Designing a minibinder against an HD-GYP domain-containing protein from Dorea

Target sequence: MLLTDQLEEKVKIHSHNTMRYAVQLAKDAGLDEKEIYQVQVAANLHDIGKLAIPEEILMKPGKLTEEERKIIMGHTAYGDEMLKDIFSVEIRRMVRYHHENEDGSGYHHLLGDQIIYGAKIIHICDVYDALASDRPYRRAWPDEEVLQYIREQSGRMFDPELTNIFLKMKMKDE

Starting binder: MLRFIKALLSFAASSKSPVFLEQAILALELKADREKDTEIKKKIRSILKEFKKKYRSKFSFFSR

Co-folded model of the target and the binder:
């Protein structure tokens, strides 16, 4: 259940991009240096658990079955376990919960007030990079459409305050 | 396990954060020290040695 070098490189590039956005969002949200470092580490490693998922499922073109989707969802828990005894519980929780939605519809069904703040930061940045990047079965969205989607998911997927800060962050880049 | 260790080091290096990379290396050295299987322990230490050698010229932090 090991990734090829090519697939691992794609995961690493996405993780690096997500980390860059997450560190800046953490700064703009006013987190202290310790918290920003934790977000940096967790964002860089958020998809490390994909090493435990069969490549044929990760790379499958087209629609996934419900069982295949459940297998992919496992990367959050695998990542948490892989980091045991290496990184802090806060970093591990950020990795485990980075797919949690404010309305409880995420992988582990946490509601917004149960989600560690750093995981909320990573979640927005992860979704942004995923939509802004080419996929095997879908071209990258224009940046304007990605930002509009993120705005529309405020309060449902994403923390409203973090969403506002993220959107301001991306406007400054223009 | 061994693929994970290589990936962790590769991901940490890609962060361009010397503090993060150093933390990962130290934590993995401790993991190797705790490993009961002598062959796995040797392989972990070999990976760390090769990685440190590769990055010595790129990060003065490792050589100093």
């Amino acid at each position: 259940m090991l990734l090829t070098d090519q697939l691992e490189e794609k995961v690493k590039i996405h993780s690096h991009n997500t980390m860059r956005y997450a560190v800046q969002l953490a700064k703009d949200a006013g987190l202290d240096e310790k918290e920003i470092y934790q977000v940096q580490v967790a964002a860089n490693l958020h998809d490390i658990g994909k090493l435990a998922i069969p490549e044929e499922i990760l790379m499958k073109p087209g629609k996934l079955t419900e069982e295949e989707r459940k297998i992919i969802m496992g990367h959050t828990a695998y990542g948490d376990e892989m980091l045991k005894d290496i990184f802090s519980v806060e970093i591990r929780r950020m990795v485990r919960y980075h797919h949690e939605n404010e309305d409880g519809s995420g992988y582990h069904h946490l509601l917004g007030d149960q989600i560690i703040y750093g995981a909320k930061i990573i979640h927005i940045c992860d979704v942004y990079d995923a939509l802004a990047s080419d996929r095997p079965y879908r071209r990258a969205w224009p940046d304007e459409e990605v930002l509009q989607y993120i705005r529309e998911q405020s309060g449902r997927m994403f923390d409203p305050e973090l969403t506002n800060i993220f959107l301001k962050m991306k406007m400054k880049d223009e | 396990m061994l693929r994970f260790i290589k990936a962790l080091l590769s991901f940490a290096a890609s962060s361009k954060s010397p503090v993060f990379l150093e933390q990962a290396i130290l934590a993995l050295e401790l993991k190797a020290d705790r490993e009961k299987d002598t062959e796995i322990k040797k392989k972990i230490r070999s990976i760390l040695k090769e990685f440190k050698k590769k990055y010595r010229s790129k990060f003065s932090f490792f050589s100093r």

Everything said here about structures and binding comes from computed predictions, not from measurements.

1. What does S14A+Q23R do to the starting binder, our first reference? Prediction: the pair is tolerated, with essentially no change, and the reference stays. In the first helix, A14 still lies against target K12 and hydrogen-bonds to target H16 through its backbone, which needs no serine hydroxyl. In the second helix, R23 stays against target Y37 but loses glutamine's hydrogen bond to it and the contact with target F87.

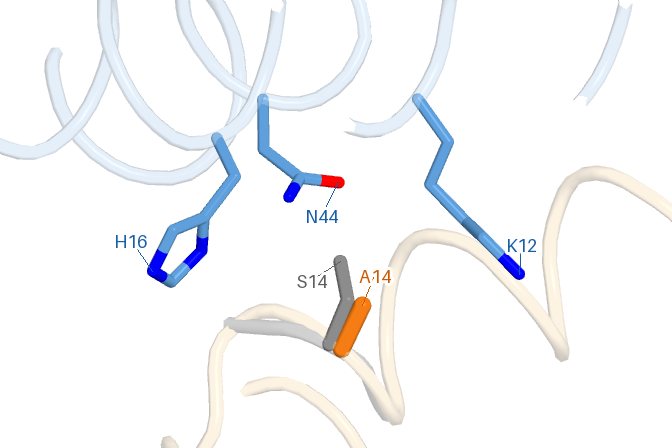
S14A near target K12, H16 and N44, with the old side chain gray, the new one orange and target residues blue. In every panel, a dashed line is a polar contact in that particular model; the text goes by what most predictions agree on, which may be fewer bonds.

2. How does R3H+F11A+S14V+L28I fare? Prediction: it is expected to be a much weaker binder. Binder F11 fills a site formed by target V11, K12, S15, N44, L45 and I48, whereas alanine keeps only the backbone bond to N44. H3 loses arginine's salt bridge to target E8, V14 loses the backbone bond to target H16, and I28 makes no lasting contact. The emptied site is a plausible cause, though several losses coincide.

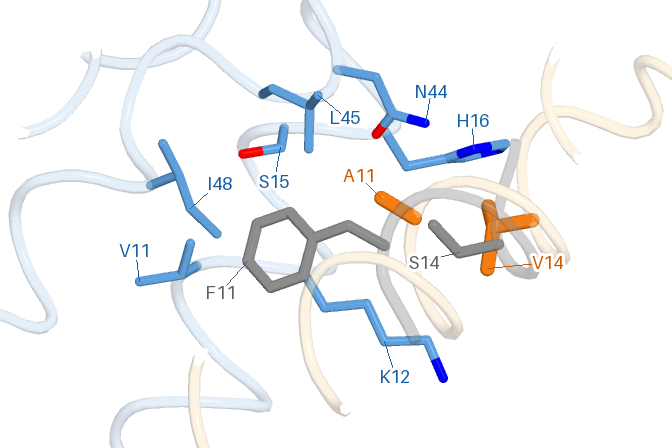
F11A and S14V with target V11, K12, H16, N44, L45 and I48.

3. What about F4M+S10F+F20L+L28R? Prediction: it is highly damaging, and no reliable bound arrangement emerges. In the reference, binder F4 sits among target I48, L51, M82, L83 and I86, while binder F20 covers target Y37, V41, N44, L45 and F87. Replacing both rings probably leaves these largely nonpolar patches poorly filled. Phenylalanine also cannot make binder S10's hydrogen bond to target K12.

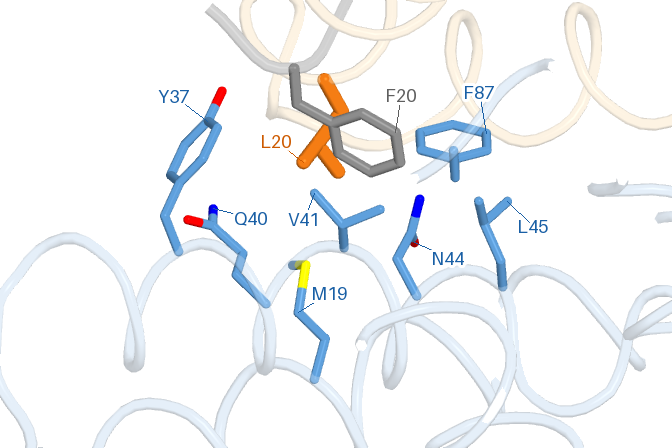
F20L with target Y37, V41, N44, L45 and F87.

4. Where does F20Y+Q23E, in the second helix, lead? Prediction: the modelled interaction gets stronger, and this variant becomes the reference. Y20 keeps most of the ring's packing and adds a hydrogen bond to target N44, while E23 accepts a hydrogen bond from target Y37 much as glutamine did. Tyrosine seems suited to a greasy patch with a polar rim, although the pair is not tested separately.

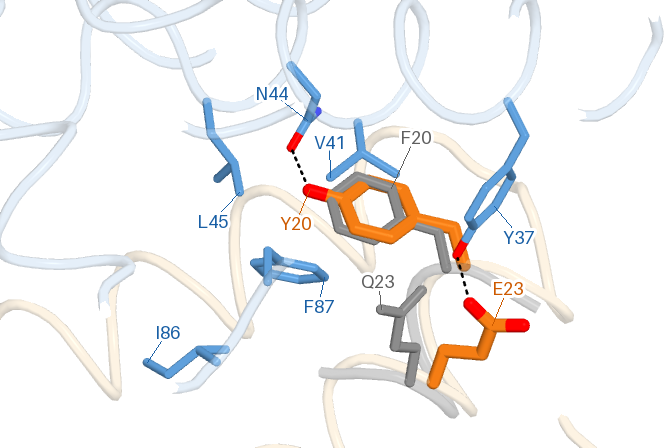
F20Y and Q23E with target Y37, V41, N44 and F87.

5. What follows from R3L+I5F+L8A+L28F? Prediction: binding is predicted to weaken sharply, and the binder cannot be placed with confidence. Leucine cannot reproduce binder R3's salt bridge to target E8, and alanine is probably too short to replace binder L8 against target I86 and F87. The added rings fall at position 5, which had no stable contact, and position 28, beside target I86.

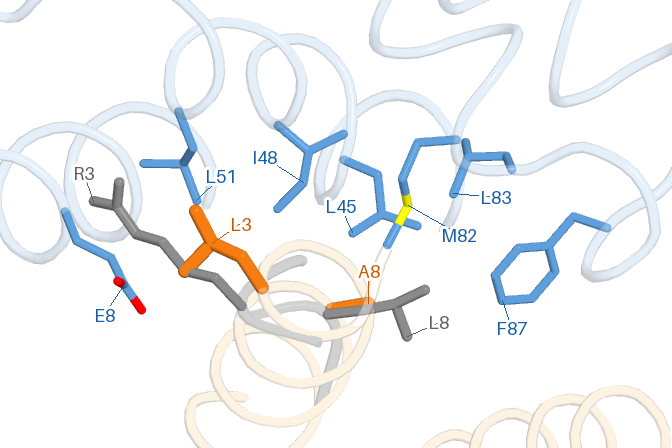
L8A and R3L, overlaid on the reference pose, with target E8, L45, L51 and F87.

6. How does the first helix take L8Y+F11Q? Prediction: the modelled interaction gets far weaker, and the binder docks differently. Y8 leaves target F87 and lies against target I48, L83 and I86. Q11 abandons the phenylalanine's site and only brushes target L51 and M82. A bulkier residue at 8 and a flexible polar one at 11 may be unable to hold the helix in place.

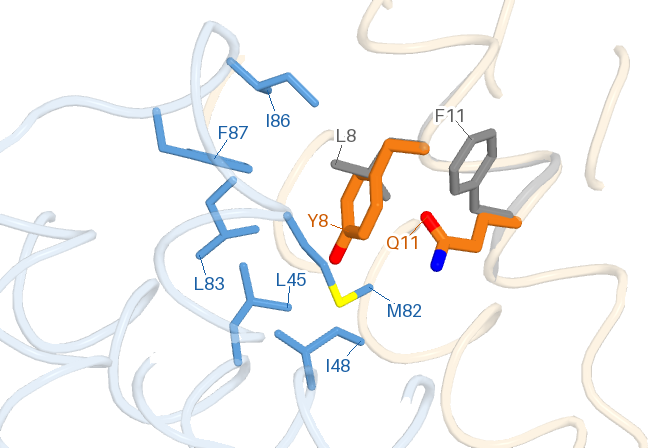
L8Y and F11Q, with the old binder overlaid on the new pose, near target I48, M82, L83 and I86.

7. What should we expect of R3I+A12V+S14R+Y20D? Prediction: it is very harmful, with no dependable model of the complex. Aspartate puts a short, charged group where binder Y20 covered target V41 and F87, and the salt bridge from binder R3 is again impossible. R14 may also be repelled by target K12, while V12 adds bulk near target N44. Any of these could contribute.

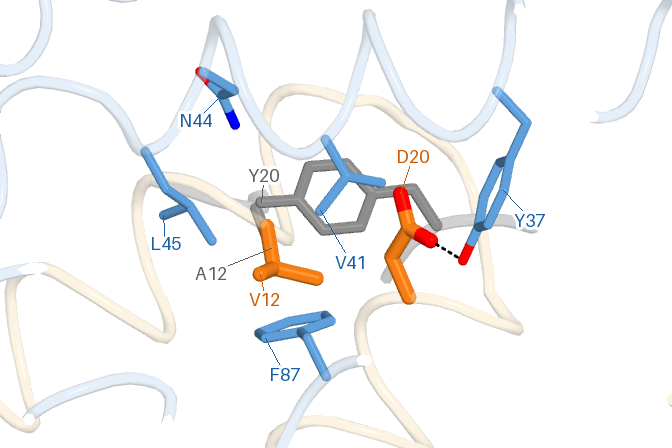
Y20D and A12V with target Y37, V41, N44, L45 and F87.

8. And F11H+S14D+S17N+V19R? Prediction: this is expected to be a stronger binder, and it takes over as the reference. H11 packs less widely than phenylalanine but stays against target K12 and L45 and adds a hydrogen bond to the backbone of target N44. D14 gains a hydrogen bond to target H16, N17 in the loop gains one to target Q40, and R19 rests on target Y37. Together, the polar additions seem to outweigh the lost packing.

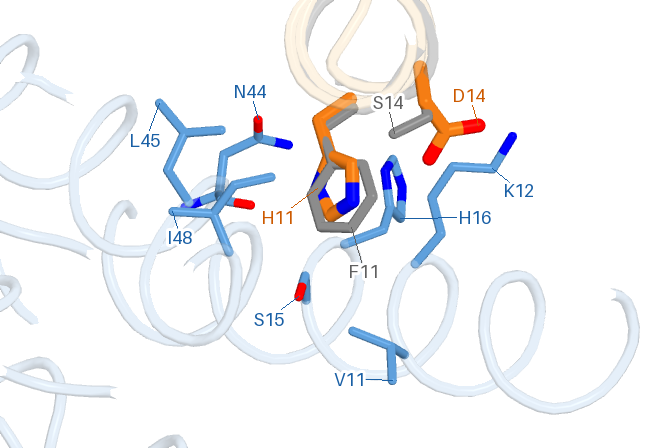
F11H and S14D with target K12, H16, N44 and L45.

9. What comes of A12I+D14Q+Y20M+A27W? Prediction: the set is predicted to weaken binding greatly. M20 loses tyrosine's hydrogen bond to target N44 and its packing with target L45 and F87. Q14 trades the side-chain bond to target H16 for one to the backbone of target K12, W27 bonds to the backbone of target D85, and I12 makes only glancing contact. The new bonds apparently cannot make up for the losses.

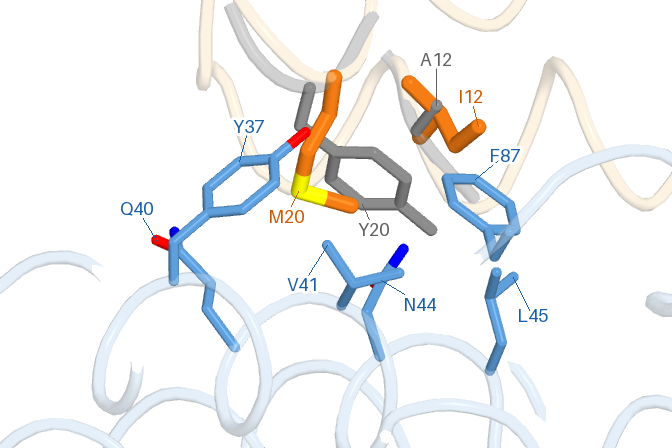
Y20M and A12I with target Y37, Q40, V41, N44 and F87.

10. How about R3V+L8M+Y20P+A24P? Prediction: it is severely damaging, leaving no trustworthy pose. Proline lacks the backbone NH used in helical hydrogen bonding, so the two substitutions may distort the second helix as well as remove Y20's ring. Valine cannot keep binder R3's salt bridges to target E8 and E55, and methionine changes the shape presented to target L45, I86 and F87.

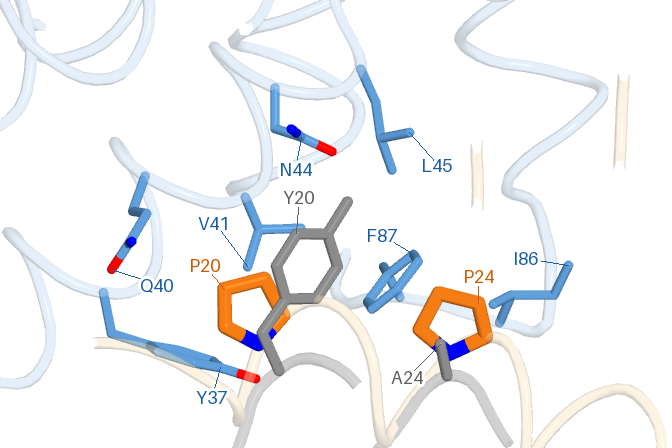
Y20P and A24P, overlaid on the reference pose, with target Y37, V41, N44 and F87.

11. What happens with N17Y+R19M, where the loop meets the second helix? Prediction: the variant is expected to be a far weaker binder. Y17 lies against target M19 and Q40 but lacks asparagine's hydrogen bond to Q40, and the binder's new methionine scarcely reaches target Y37. This edge may prefer polar side chains, though such modest contact changes do not fully explain so large an effect.

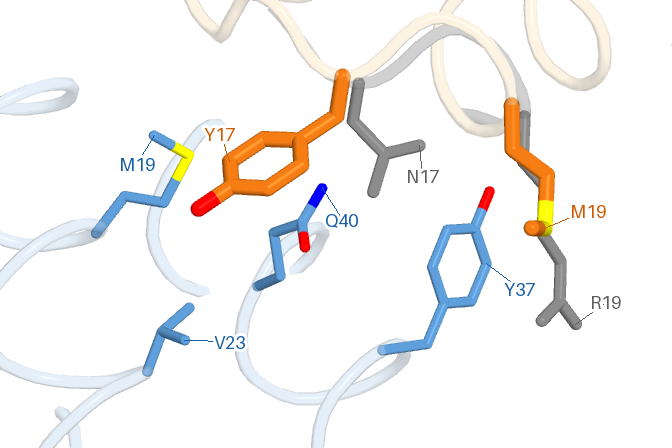
N17Y and R19M with target M19, Y37 and Q40.

12. How does F4E+R19K+Y20H+A24Y compare? Prediction: it is highly harmful, and the binder's position becomes uncertain. Glutamate would bury a charge among target I48, M82, L83 and I86, where binder F4 sat. Histidine is smaller and more polar than Y20, and Y24 may crowd target F87. K19 keeps the positive charge, but its own effect cannot be separated.

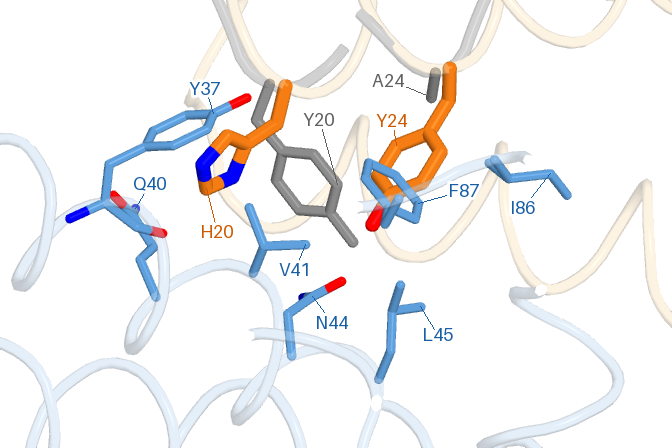
Y20H and A24Y, overlaid on the reference pose, with target Y37, V41, N44 and F87.

13. What is the effect of A12H+Y20M+E23Y+A24L? Prediction: the modelled interaction gets much weaker, with no convincing pose. Methionine again removes the ring and hydroxyl at binder position 20, and tyrosine replaces the carboxylate that bonded to target Y37. Binder A12 and A24 only grazed target N44 and F87, so enlarging both alongside the other changes may crowd the interface.

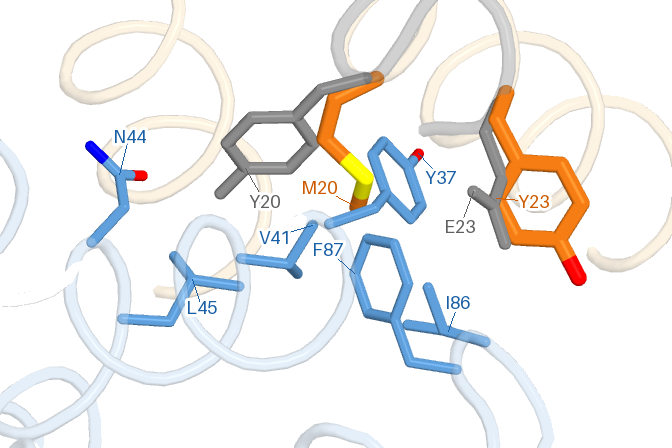
Y20M and E23Y, overlaid on the reference pose, with target Y37, N44 and F87.

14. What do we get from H11F+D14S+N17S+Y20L? Prediction: a much weaker binder is expected. Three mutations restore starting residues, giving up side-chain hydrogen bonds to the backbone of target N44 and to target H16 and Q40. L20 packs only against target V41 and N44 and loses the bond to N44. Elsewhere, binder R3 loses target E8, and binder F4 loses target I48 and L83, suggesting that the effects spread along the interface.

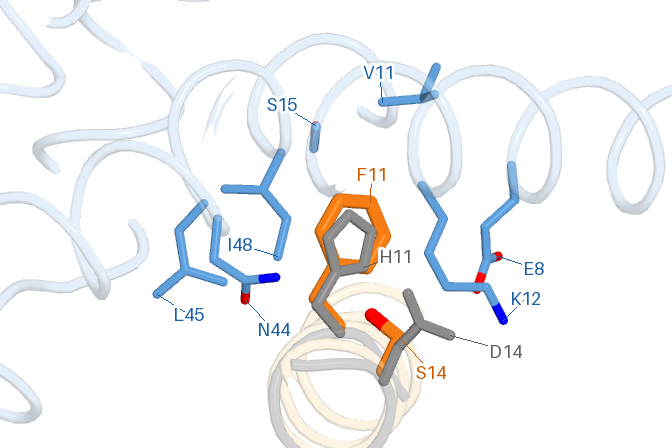
H11F and D14S with target V11, K12, N44 and L45.

15. Farther along the second helix, what does L21V+A27G+L30R+K31I do? Prediction: it is advantageous and becomes the reference. Binder positions 30 and 31 had no lasting contact, but R30 now hydrogen-bonds to the backbone of target D85 and I86, and I31 rests against I86. The unchanged binder R34 gains a salt bridge to target D85. G27 packs less than alanine, perhaps letting the helix approach this target loop, and V21 stays clear of the target. The credit belongs to the set.

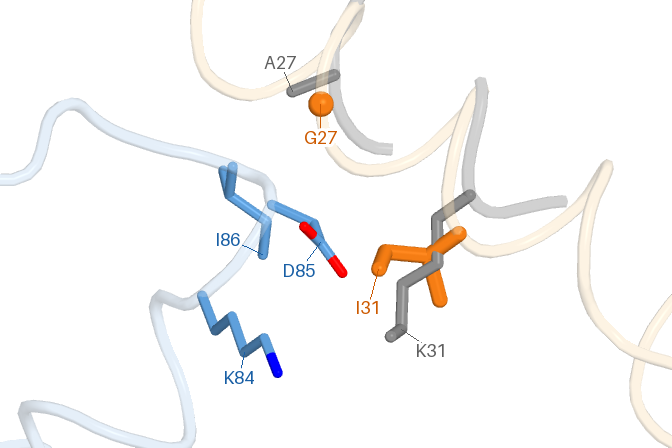
K31I and A27G with target K84, D85 and I86.

16. What is the outcome of H11L+N17D+E23Q+A24L? Prediction: the modelled interaction gets weaker. L11 keeps the packing with target K12 and L45 but cannot make histidine's side-chain bond to the backbone of target N44. D17 and Q23 preserve the hydrogen bonds to target Q40 and Y37, and L24 meets target F87. Binder R3 loses target E8 and binder F4 loses target L83 and I86, so a less settled first helix may be responsible.

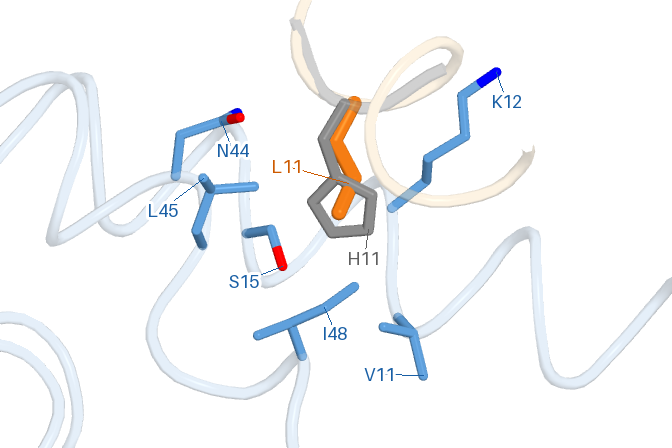
H11L with target K12, N44, L45 and I48.

17. How does L8M+E23A turn out? Prediction: it is predicted to weaken binding drastically, and no firm pose is found. Flexible methionine may fit target L45, I86 and F87 less snugly than branched leucine, while alanine cannot hydrogen-bond to target Y37. That bond also vanished with Q23R at no overall predicted cost, so its loss alone may not explain this result.

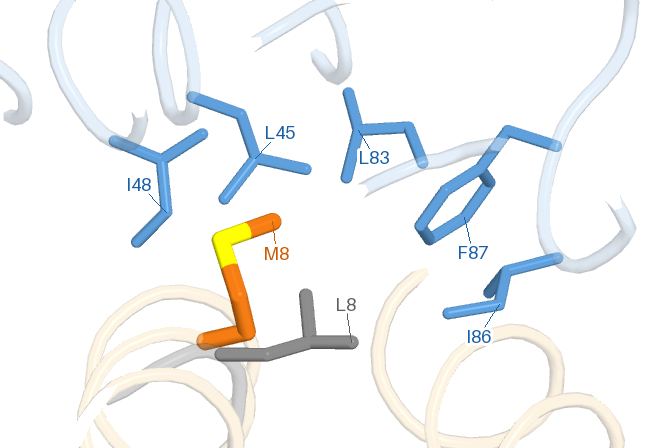
L8M, overlaid on the reference pose, with target L45, I86 and F87.

18. What does L8W+S10E+R19F+E23L bring? Prediction: it is very damaging, and the complex cannot be modelled reliably. Tryptophan may be too large for binder L8's site. L23 cannot hydrogen-bond to target Y37, and F19 replaces the arginine resting on that ring. E10 could in principle pair with target K12, as binder S10 did, but without a pose this remains untested.

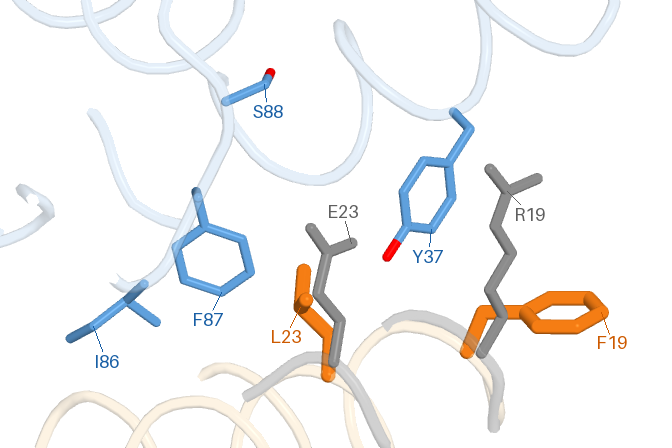
E23L and R19F, overlaid on the reference pose, with target Y37, I86 and F87.

The best design is variant 15, which carries the mutations of variants 4 and 8 along with its own. It has a confidently modelled interface and is expected to be a far stronger binder than the start.

Final binder: MLRFIKALLSHAADSKNPRYVEEAILGLERIADREKDTEIKKKIRSILKEFKKKYRSKFSFFSR

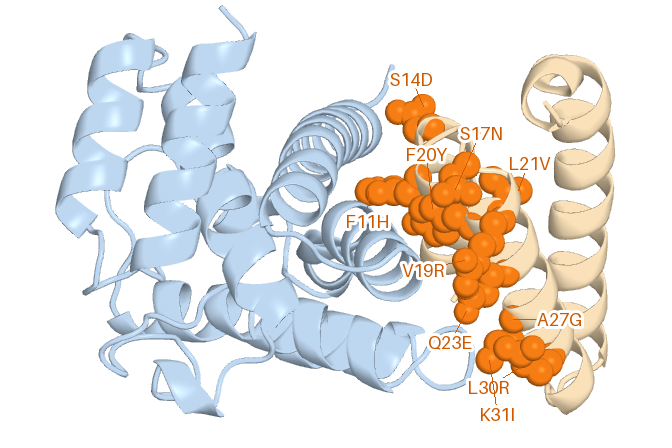
The whole final complex, with the target pale blue, the binder pale orange and side chains that differ from the start as orange spheres.

What does this target want from a binder? The predictions favor a hydrophobic core with polar contacts around it, though mutations always came in groups, so individual preferences are inferences. The core needs an aromatic F4 against target I48, L51, M82, L83 and I86, and a branched L8 against target L45, I86 and F87. Positions 11 and 20 favor rings that also hydrogen-bond: histidine to the backbone of target N44, and tyrosine to N44 while covering target Y37, V41 and F87.

Around this core, the predictions favor binder R3 opposite target E8, small polar S10 and D14 near target K12 and H16, N17 at target Q40, and R19 and E23 at target Y37. The second helix appears to benefit from engaging the target's D85 and I86 loop through R30, I31 and R34.

The models argue against negative charge at binder positions 4 and 20, proline in the second helix, and larger residues at 12 and 24. Every variant that replaces binder R3, F4, L8 or Y20 is predicted to bind much more weakly, so those are the residues to preserve first.